Reshaping a nanobody against a Sphingobium acyl carrier protein

The most distinctive residue of this site was a helix-borne phenylalanine, with a methionine and an asparagine nearby. The target was an acyl carrier protein from Sphingobium, and the binder was a nanobody. All structures and binding effects here were predicted by computation, not measured in a laboratory.

Target sequence: MARGGDIGMADVAALFADVFGIPAETVESATSADDVGTWDSMGHLVLIQTIEERFRITLEMNEMFEIVDAGSALTVLQRHGASGHA

Starting nanobody: EVQLLESGGGLVQAGDSLRLSCAASGRTSSINAMGWFRQAPGKEREFVAAILLKFDITYYADSVKGRFTISRDNAKNTVYLQMNSLKPEDTAIYYCAARGPKGAGYFEDPENLDYWGQGTQVTVSS

Predicted starting complex, target first:
Amino acid sequence: MARGGDIGMADVAALFADVFGIPAETVESATSADDVGTWDSMGHLVLIQTIEERFRITLEMNEMFEIVDAGSALTVLQRHGASGHA
Amino acid sequence: EVQLLESGGGLVQAGDSLRLSCAASGRTSSINAMGWFRQAPGKEREFVAAILLKFDITYYADSVKGRFTISRDNAKNTVYLQMNSLKPEDTAIYYCAARGPKGAGYFEDPENLDYWGQGTQVTVSS
């Protein structure tokens, strides 16, 4: 809903730029490991760690498994956004 | 279109091991995860194990952790389920399933999966 902590694709794009070294403006909902060469097994772990640190959340294993593109990353972040703390 | 073909089922005794295979064919570059479900008589289909193909990250139902291992072949079109220390409670039809290119969400929810095999019977006698 529209209240504080609105997480959007711009936040995911910045995250992807920092983790994968790609331009934020190239990130779209469908951007996946097929599009991003640095998104390998290690890159996925770094992405997860960066999400947990930056957004101060703890991801469950099924959520780590759910994140396969920028859109699914956004969905997981928005699911956690209202809680702010676990 | 992706087609999934399970094999390796059979009749074994409690304590035995069995290895299931799932061969994927068709547009296999379009799937991002594969895994196994099972359905015992009179029960709902339940999640067993999954592997995220790009990263080789695995995930297991609690009931099979430590006994079952999901893996894949270097050719990347076949996944395996190594089932050790089998119990009569493991008796079920085992289904291979795969998640497509736009697929996201929890693998253990069968509604999130785009492709299914026909199943292979595993029977564990006591």

Numbering runs sequentially along each chain, with no antibody scheme. Substitutions always refer to the binder, and each step was compared with the template, the best design up to that point.

At the outset, binder Ala50, Leu52 and Tyr59 in CDR2 lay against the target's phenylalanine, Phe65. Binder Phe55 and Ile57 met a second patch around target His44, while CDR3 supplied hydrogen bonds.

Phe55→Ile + Tyr106→Leu + Phe107→Ser ranked far lower, with no reliable binding pose. Binder Phe55 had packed against target Ala33, Trp39, Asp40, Ser41 and His44, and Tyr106 in CDR3 had hydrogen-bonded to target Arg79, which leucine cannot do. Phe107 had no stable contact. Removing three aromatic rings together left the cause unclear.

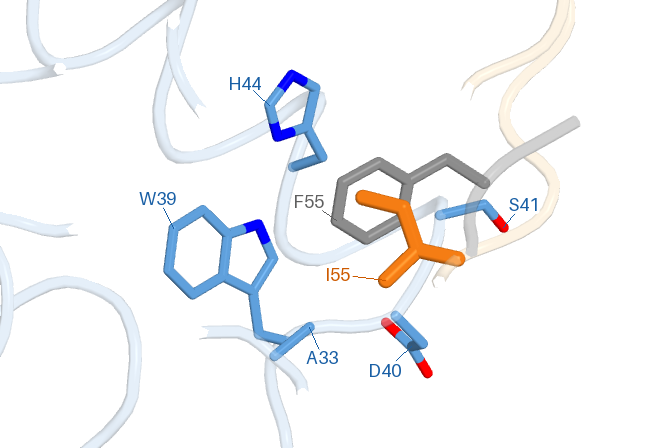
Phe55→Ile near target Trp39, Asp40 and His44, with the old side chain gray, the new one orange and target residues blue. Only one of the repeated predictions is pictured each time, with dashes for its possible hydrogen bonds; some don't hold up in repeat predictions, and the text doesn't count them.

Ala50→Val was computed to be strongly unfavorable. The alanine's methyl group had rested on target Phe65, and with valine the complex could not be modelled confidently. There was probably no room for a branched side chain.

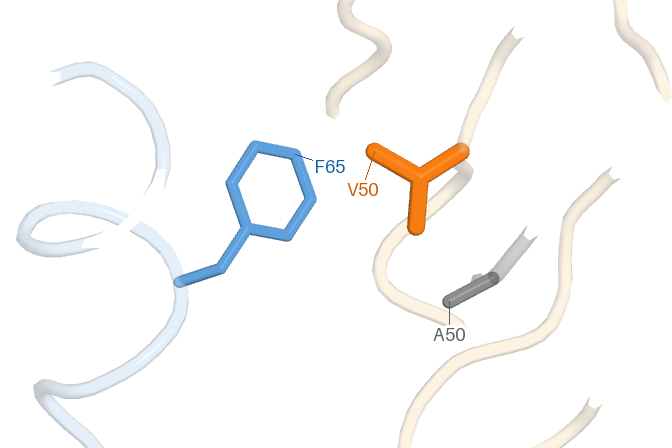
Ala50→Val beside target Phe65.

Ala33→Val + Tyr59→Phe + Gly105→Val also ranked far lower and gave no trustworthy pose. Binder Ala33 in CDR1 had grazed target Phe65, Gly105 in CDR3 had grazed Glu66, and Tyr59 had covered Met61, Asn62 and Phe65. Enlarging two small residues may have crowded the interface, though the lost tyrosine hydroxyl could not be excluded.

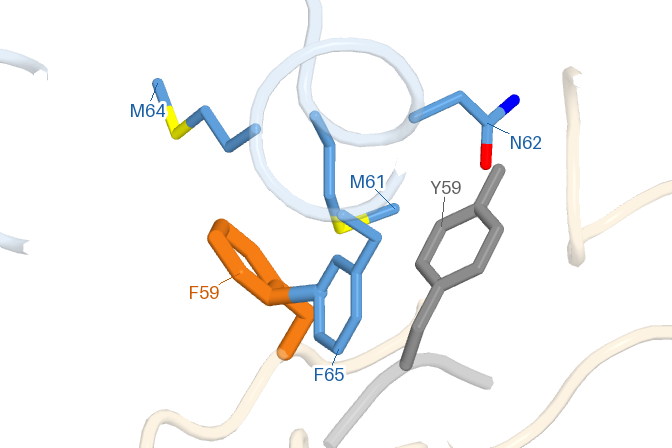
Tyr59→Phe with target Met61, Asn62, Met64 and Phe65.

Pro101→Lys left the ranking about where it was. The CDR3 proline had made no lasting contact, whereas lysine formed a salt bridge with target Asp34. Exposed ion pairs often gain little because water competes for both charges, which may explain why the template stayed.

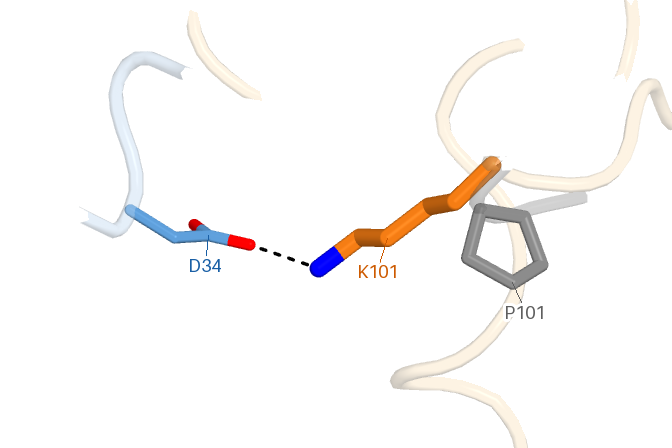
Pro101→Lys and target Asp34.

Ala33→Leu ranked lower. A light touch on target Phe65 gave way to an uncertain pose. Like the earlier valine, leucine added bulk here, suggesting that little space was available beside the ring.

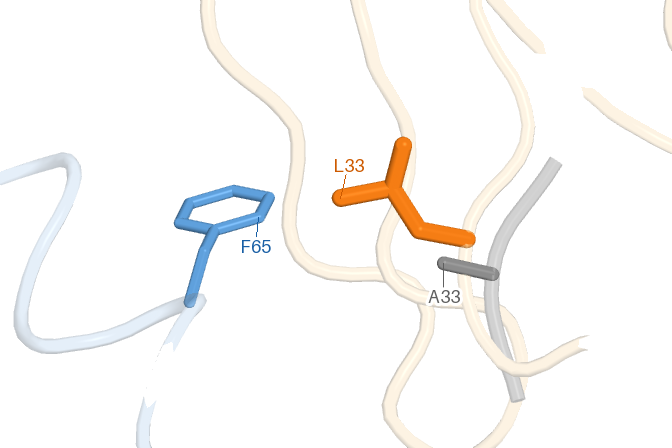
Ala33→Leu next to target Phe65.

Leu52→Asn + Phe55→Leu + Tyr59→His made no real difference to the ranking. Asn52 still lay on target Phe65, and His59 kept the tyrosine's three partners. Leu55 held target Trp39, Asp40 and His44 and the backbone hydrogen bond to Ser41, but let go of Ala33. Binder Lys54 shifted from target Ala33 to Asp34, and binder Arg99 lost its hydrogen bond to the Phe65 backbone. CDR2 seemed to tolerate this combination, but it was not kept.

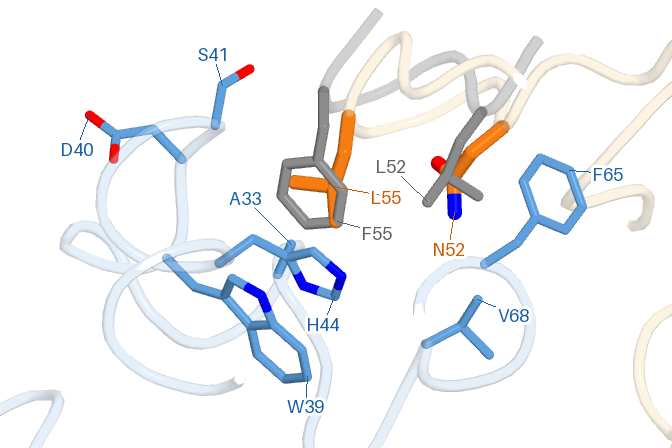
Phe55→Leu and Leu52→Asn among target Trp39, His44, Phe65 and Val68.

Phe55→Leu + Pro101→Lys + Phe107→Trp ranked higher and became the template. Leu55 packed on target Ala33, Trp39, Asp40 and His44, Lys101 paired with Asp34, and Trp107 reached Phe65, which the smaller phenylalanine had not steadily touched. The hydrogen bonds to target Ser41 and the Phe65 backbone were lost. Since lysine alone had been neutral, the added aromatic packing was a plausible contributor, but no variant isolated it.

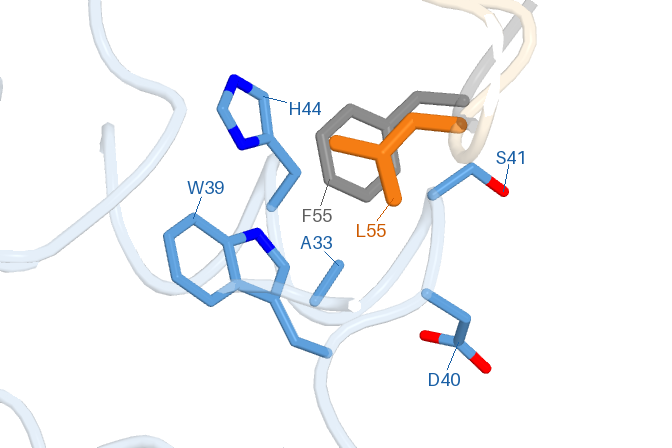
Phe55→Leu against target Ala33, Trp39, Asp40 and His44.

Leu55→Ile was computed to be roughly neutral, so leucine remained. Isoleucine kept target Trp39, Asp40 and His44 and lost only Ala33. This patch apparently accepted either aliphatic shape, which made isoleucine a less likely culprit in the first step.

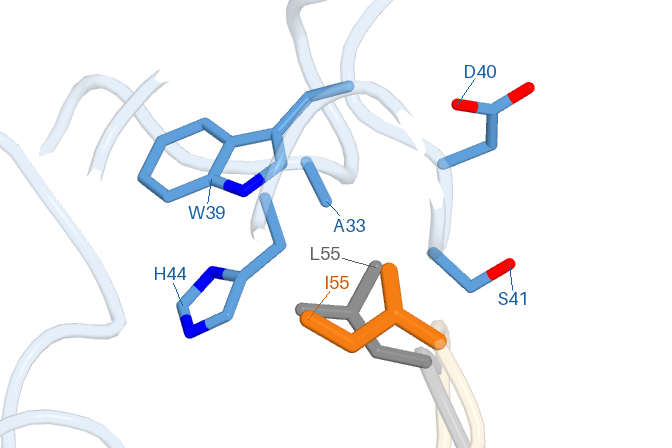
Leu55→Ile facing target Trp39, Asp40 and His44.

With Ile51→Leu + Tyr106→Phe + Glu108→Arg, the design ranked far lower and had no dependable pose. Binder Ile51 had only brushed target Phe65, but Tyr106 and Glu108 had hydrogen-bonded to Arg79 and Asn62, respectively. Phenylalanine lacks the necessary hydroxyl, and arginine reversed the charge at 108. Either might have disrupted this polar edge.

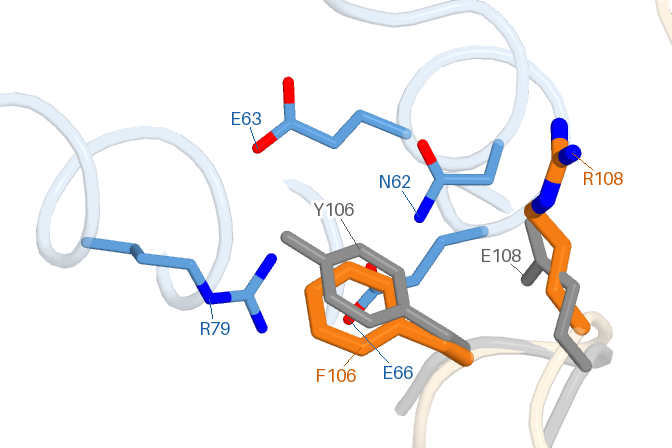
Tyr106→Phe and Glu108→Arg near target Asn62, Glu63, Glu66 and Arg79.

Ala50→His proved strongly unfavorable in the computation. As with valine, the alanine's contact with target Phe65 was replaced by no credible pose. Two chemically different replacements with the same result pointed to size as the constraint.

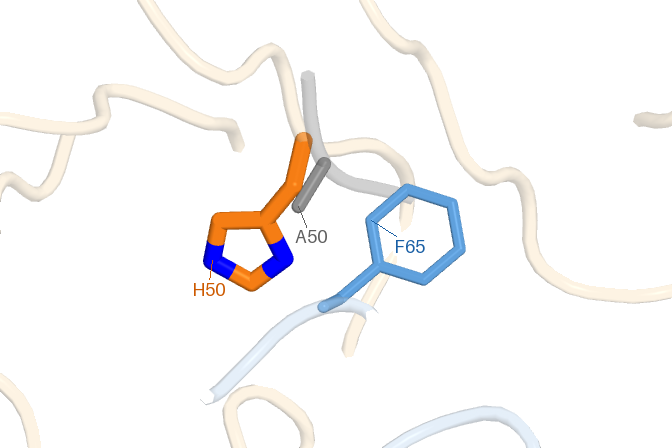
Ala50→His beside target Phe65.

Tyr59→Asn ranked lower. Asparagine still touched target Met61 and Phe65 but no longer Asn62. A short polar amide was probably a poor cover for this largely hydrophobic surface.

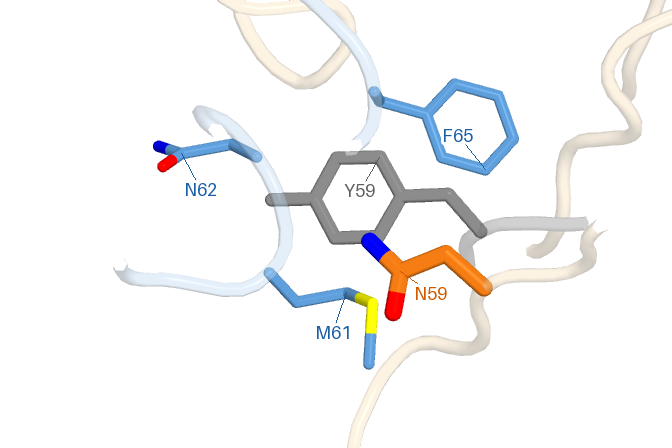
Tyr59→Asn with target Met61, Asn62 and Phe65.

Tyr59→Leu was computed to be favorable and was carried forward. Leucine kept all three partners, target Met61, Asn62 and Phe65, so the contacts alone did not explain the gain. Similar to asparagine in shape but nonpolar, it may have fitted between the methionine and phenylalanine more comfortably than tyrosine.

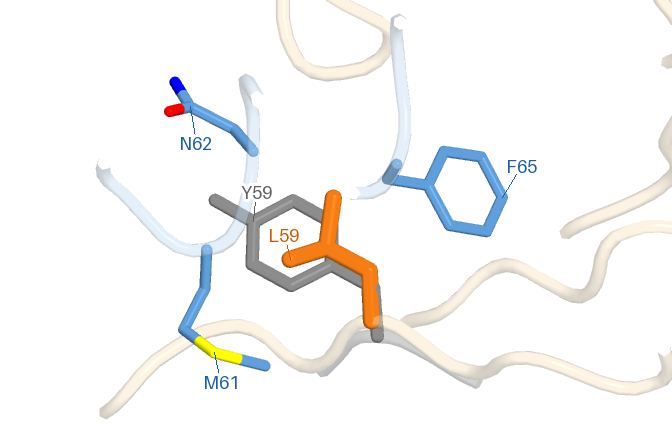
Tyr59→Leu with target Met61, Asn62 and Phe65.

Asp109→Asn ranked level with the template and was not adopted. Neither side chain at this CDR3 position engaged the target consistently, so the charge seemed to matter little.

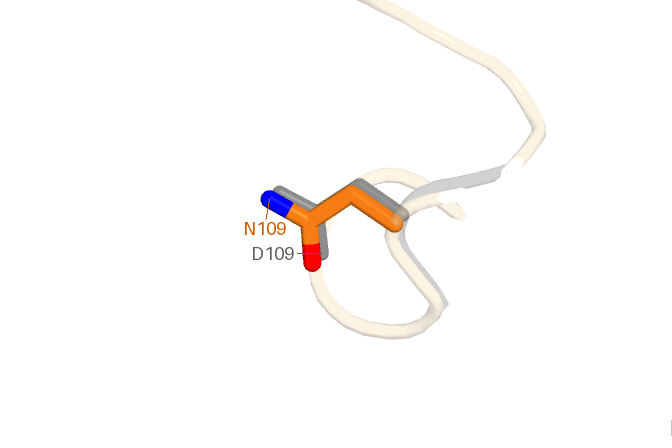
Asp109→Asn, with no target residue close enough to draw.

Leu59→Tyr + Lys101→Ser + Trp107→Phe ranked far lower. Tyr59 kept leucine's partners and Phe107 still touched target Phe65, but Ser101 gave up the salt bridge to Asp34, which binder Lys54 took over. Binder Leu52 also lost a contact with target Val68. Restoring tyrosine undid a known predicted gain, while the shares of the other two substitutions remained unresolved.

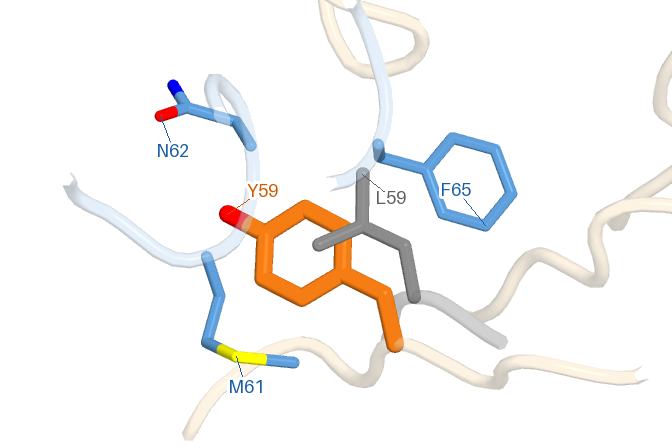
Leu59→Tyr near target Met61, Asn62 and Phe65.

Asp56→Gly ranked higher, giving a new template. Neither residue made a steady contact with the target, so the cause was presumably indirect. Glycine may have eased the CDR2 turn between binder Leu55 and Ile57, or removing a negative charge may have helped near an acidic target surface.

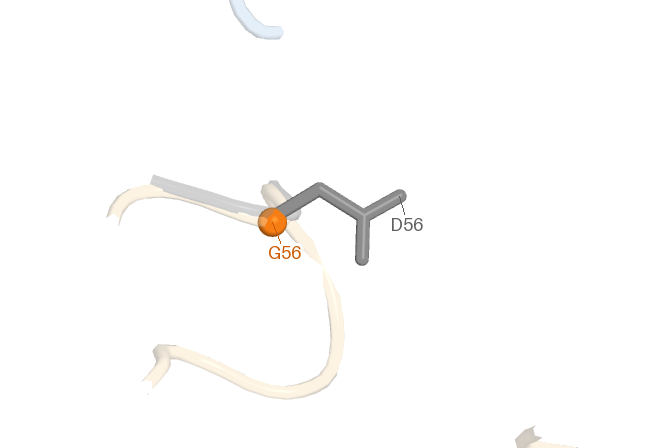
Asp56→Gly, with no target residue near enough to show.

Thr58→Val + Leu59→Val + Glu108→Ala was computed to be very unfavorable, and the pose became uncertain. Binder Thr58 had only skimmed target Met61 and Phe65. Valine may have been too short to replace the packing of Leu59, and alanine could not make the hydrogen bond from Glu108 to target Asn62, but these effects were not separated.

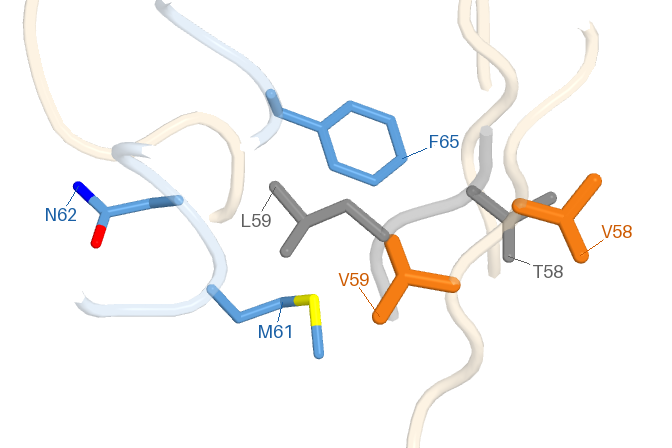
Leu59→Val and Thr58→Val by target Met61, Asn62 and Phe65.

Gly105→Phe ranked far lower. The phenylalanine made only the same marginal contact with target Glu66, so the contacts did not account for the drop. CDR3 may have needed glycine's backbone freedom, which would also fit the earlier combination containing Val105.

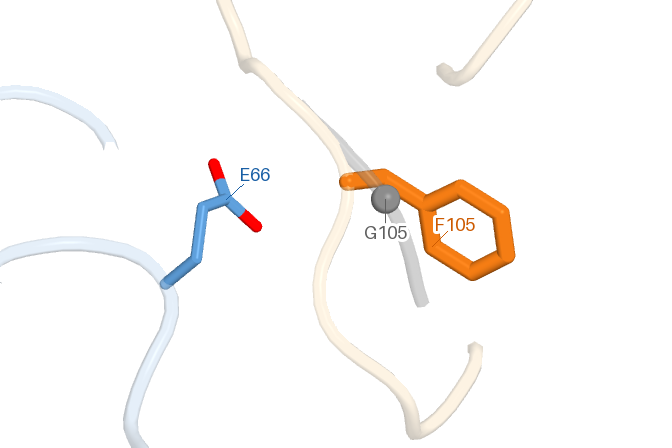
Gly105→Phe near target Glu66.

The best design overall carried Phe55→Leu + Asp56→Gly + Tyr59→Leu + Pro101→Lys + Phe107→Trp. It ranked far higher than the starting nanobody, and its interface was predicted with confidence.

Final nanobody: EVQLLESGGGLVQAGDSLRLSCAASGRTSSINAMGWFRQAPGKEREFVAAILLKLGITLYADSVKGRFTISRDNAKNTVYLQMNSLKPEDTAIYYCAARGKKGAGYWEDPENLDYWGQGTQVTVSS

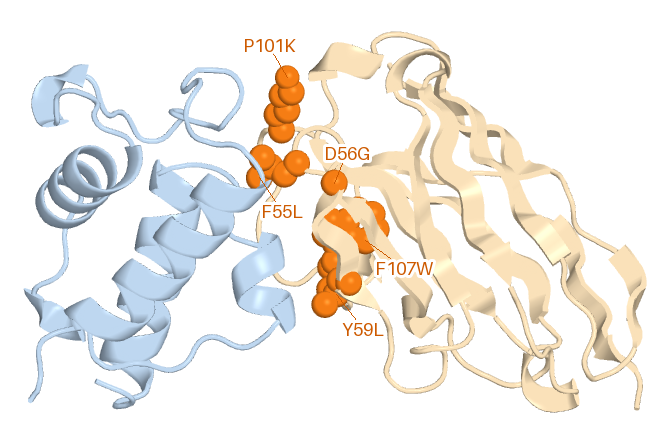
The whole final complex, with the target pale blue, the binder pale orange and side chains that differ from the start as orange spheres.

The predictions favored a close nonpolar enclosure of target Phe65: small alanines at binder positions 33 and 50, leucine at 52, leucine at 59 also covering target Met61 and Asn62, and tryptophan at 107, although its individual benefit was untested. At the target's Trp39 and His44 patch, they accepted leucine or isoleucine at binder position 55, with Ile57 alongside and glycine preferred over aspartate at 56.

Around the edge, the favored designs kept binder Tyr106 bonded to target Arg79 and Glu108 to Asn62, though both were only ever changed in combinations. Binder Lys101 paired with target Asp34 but offered no predicted gain alone. The changes to avoid, on these predictions, were added bulk at binder positions 33, 50 and 105, asparagine at 59, and combinations that stripped the hydrogen-bonding groups from 106 or 108.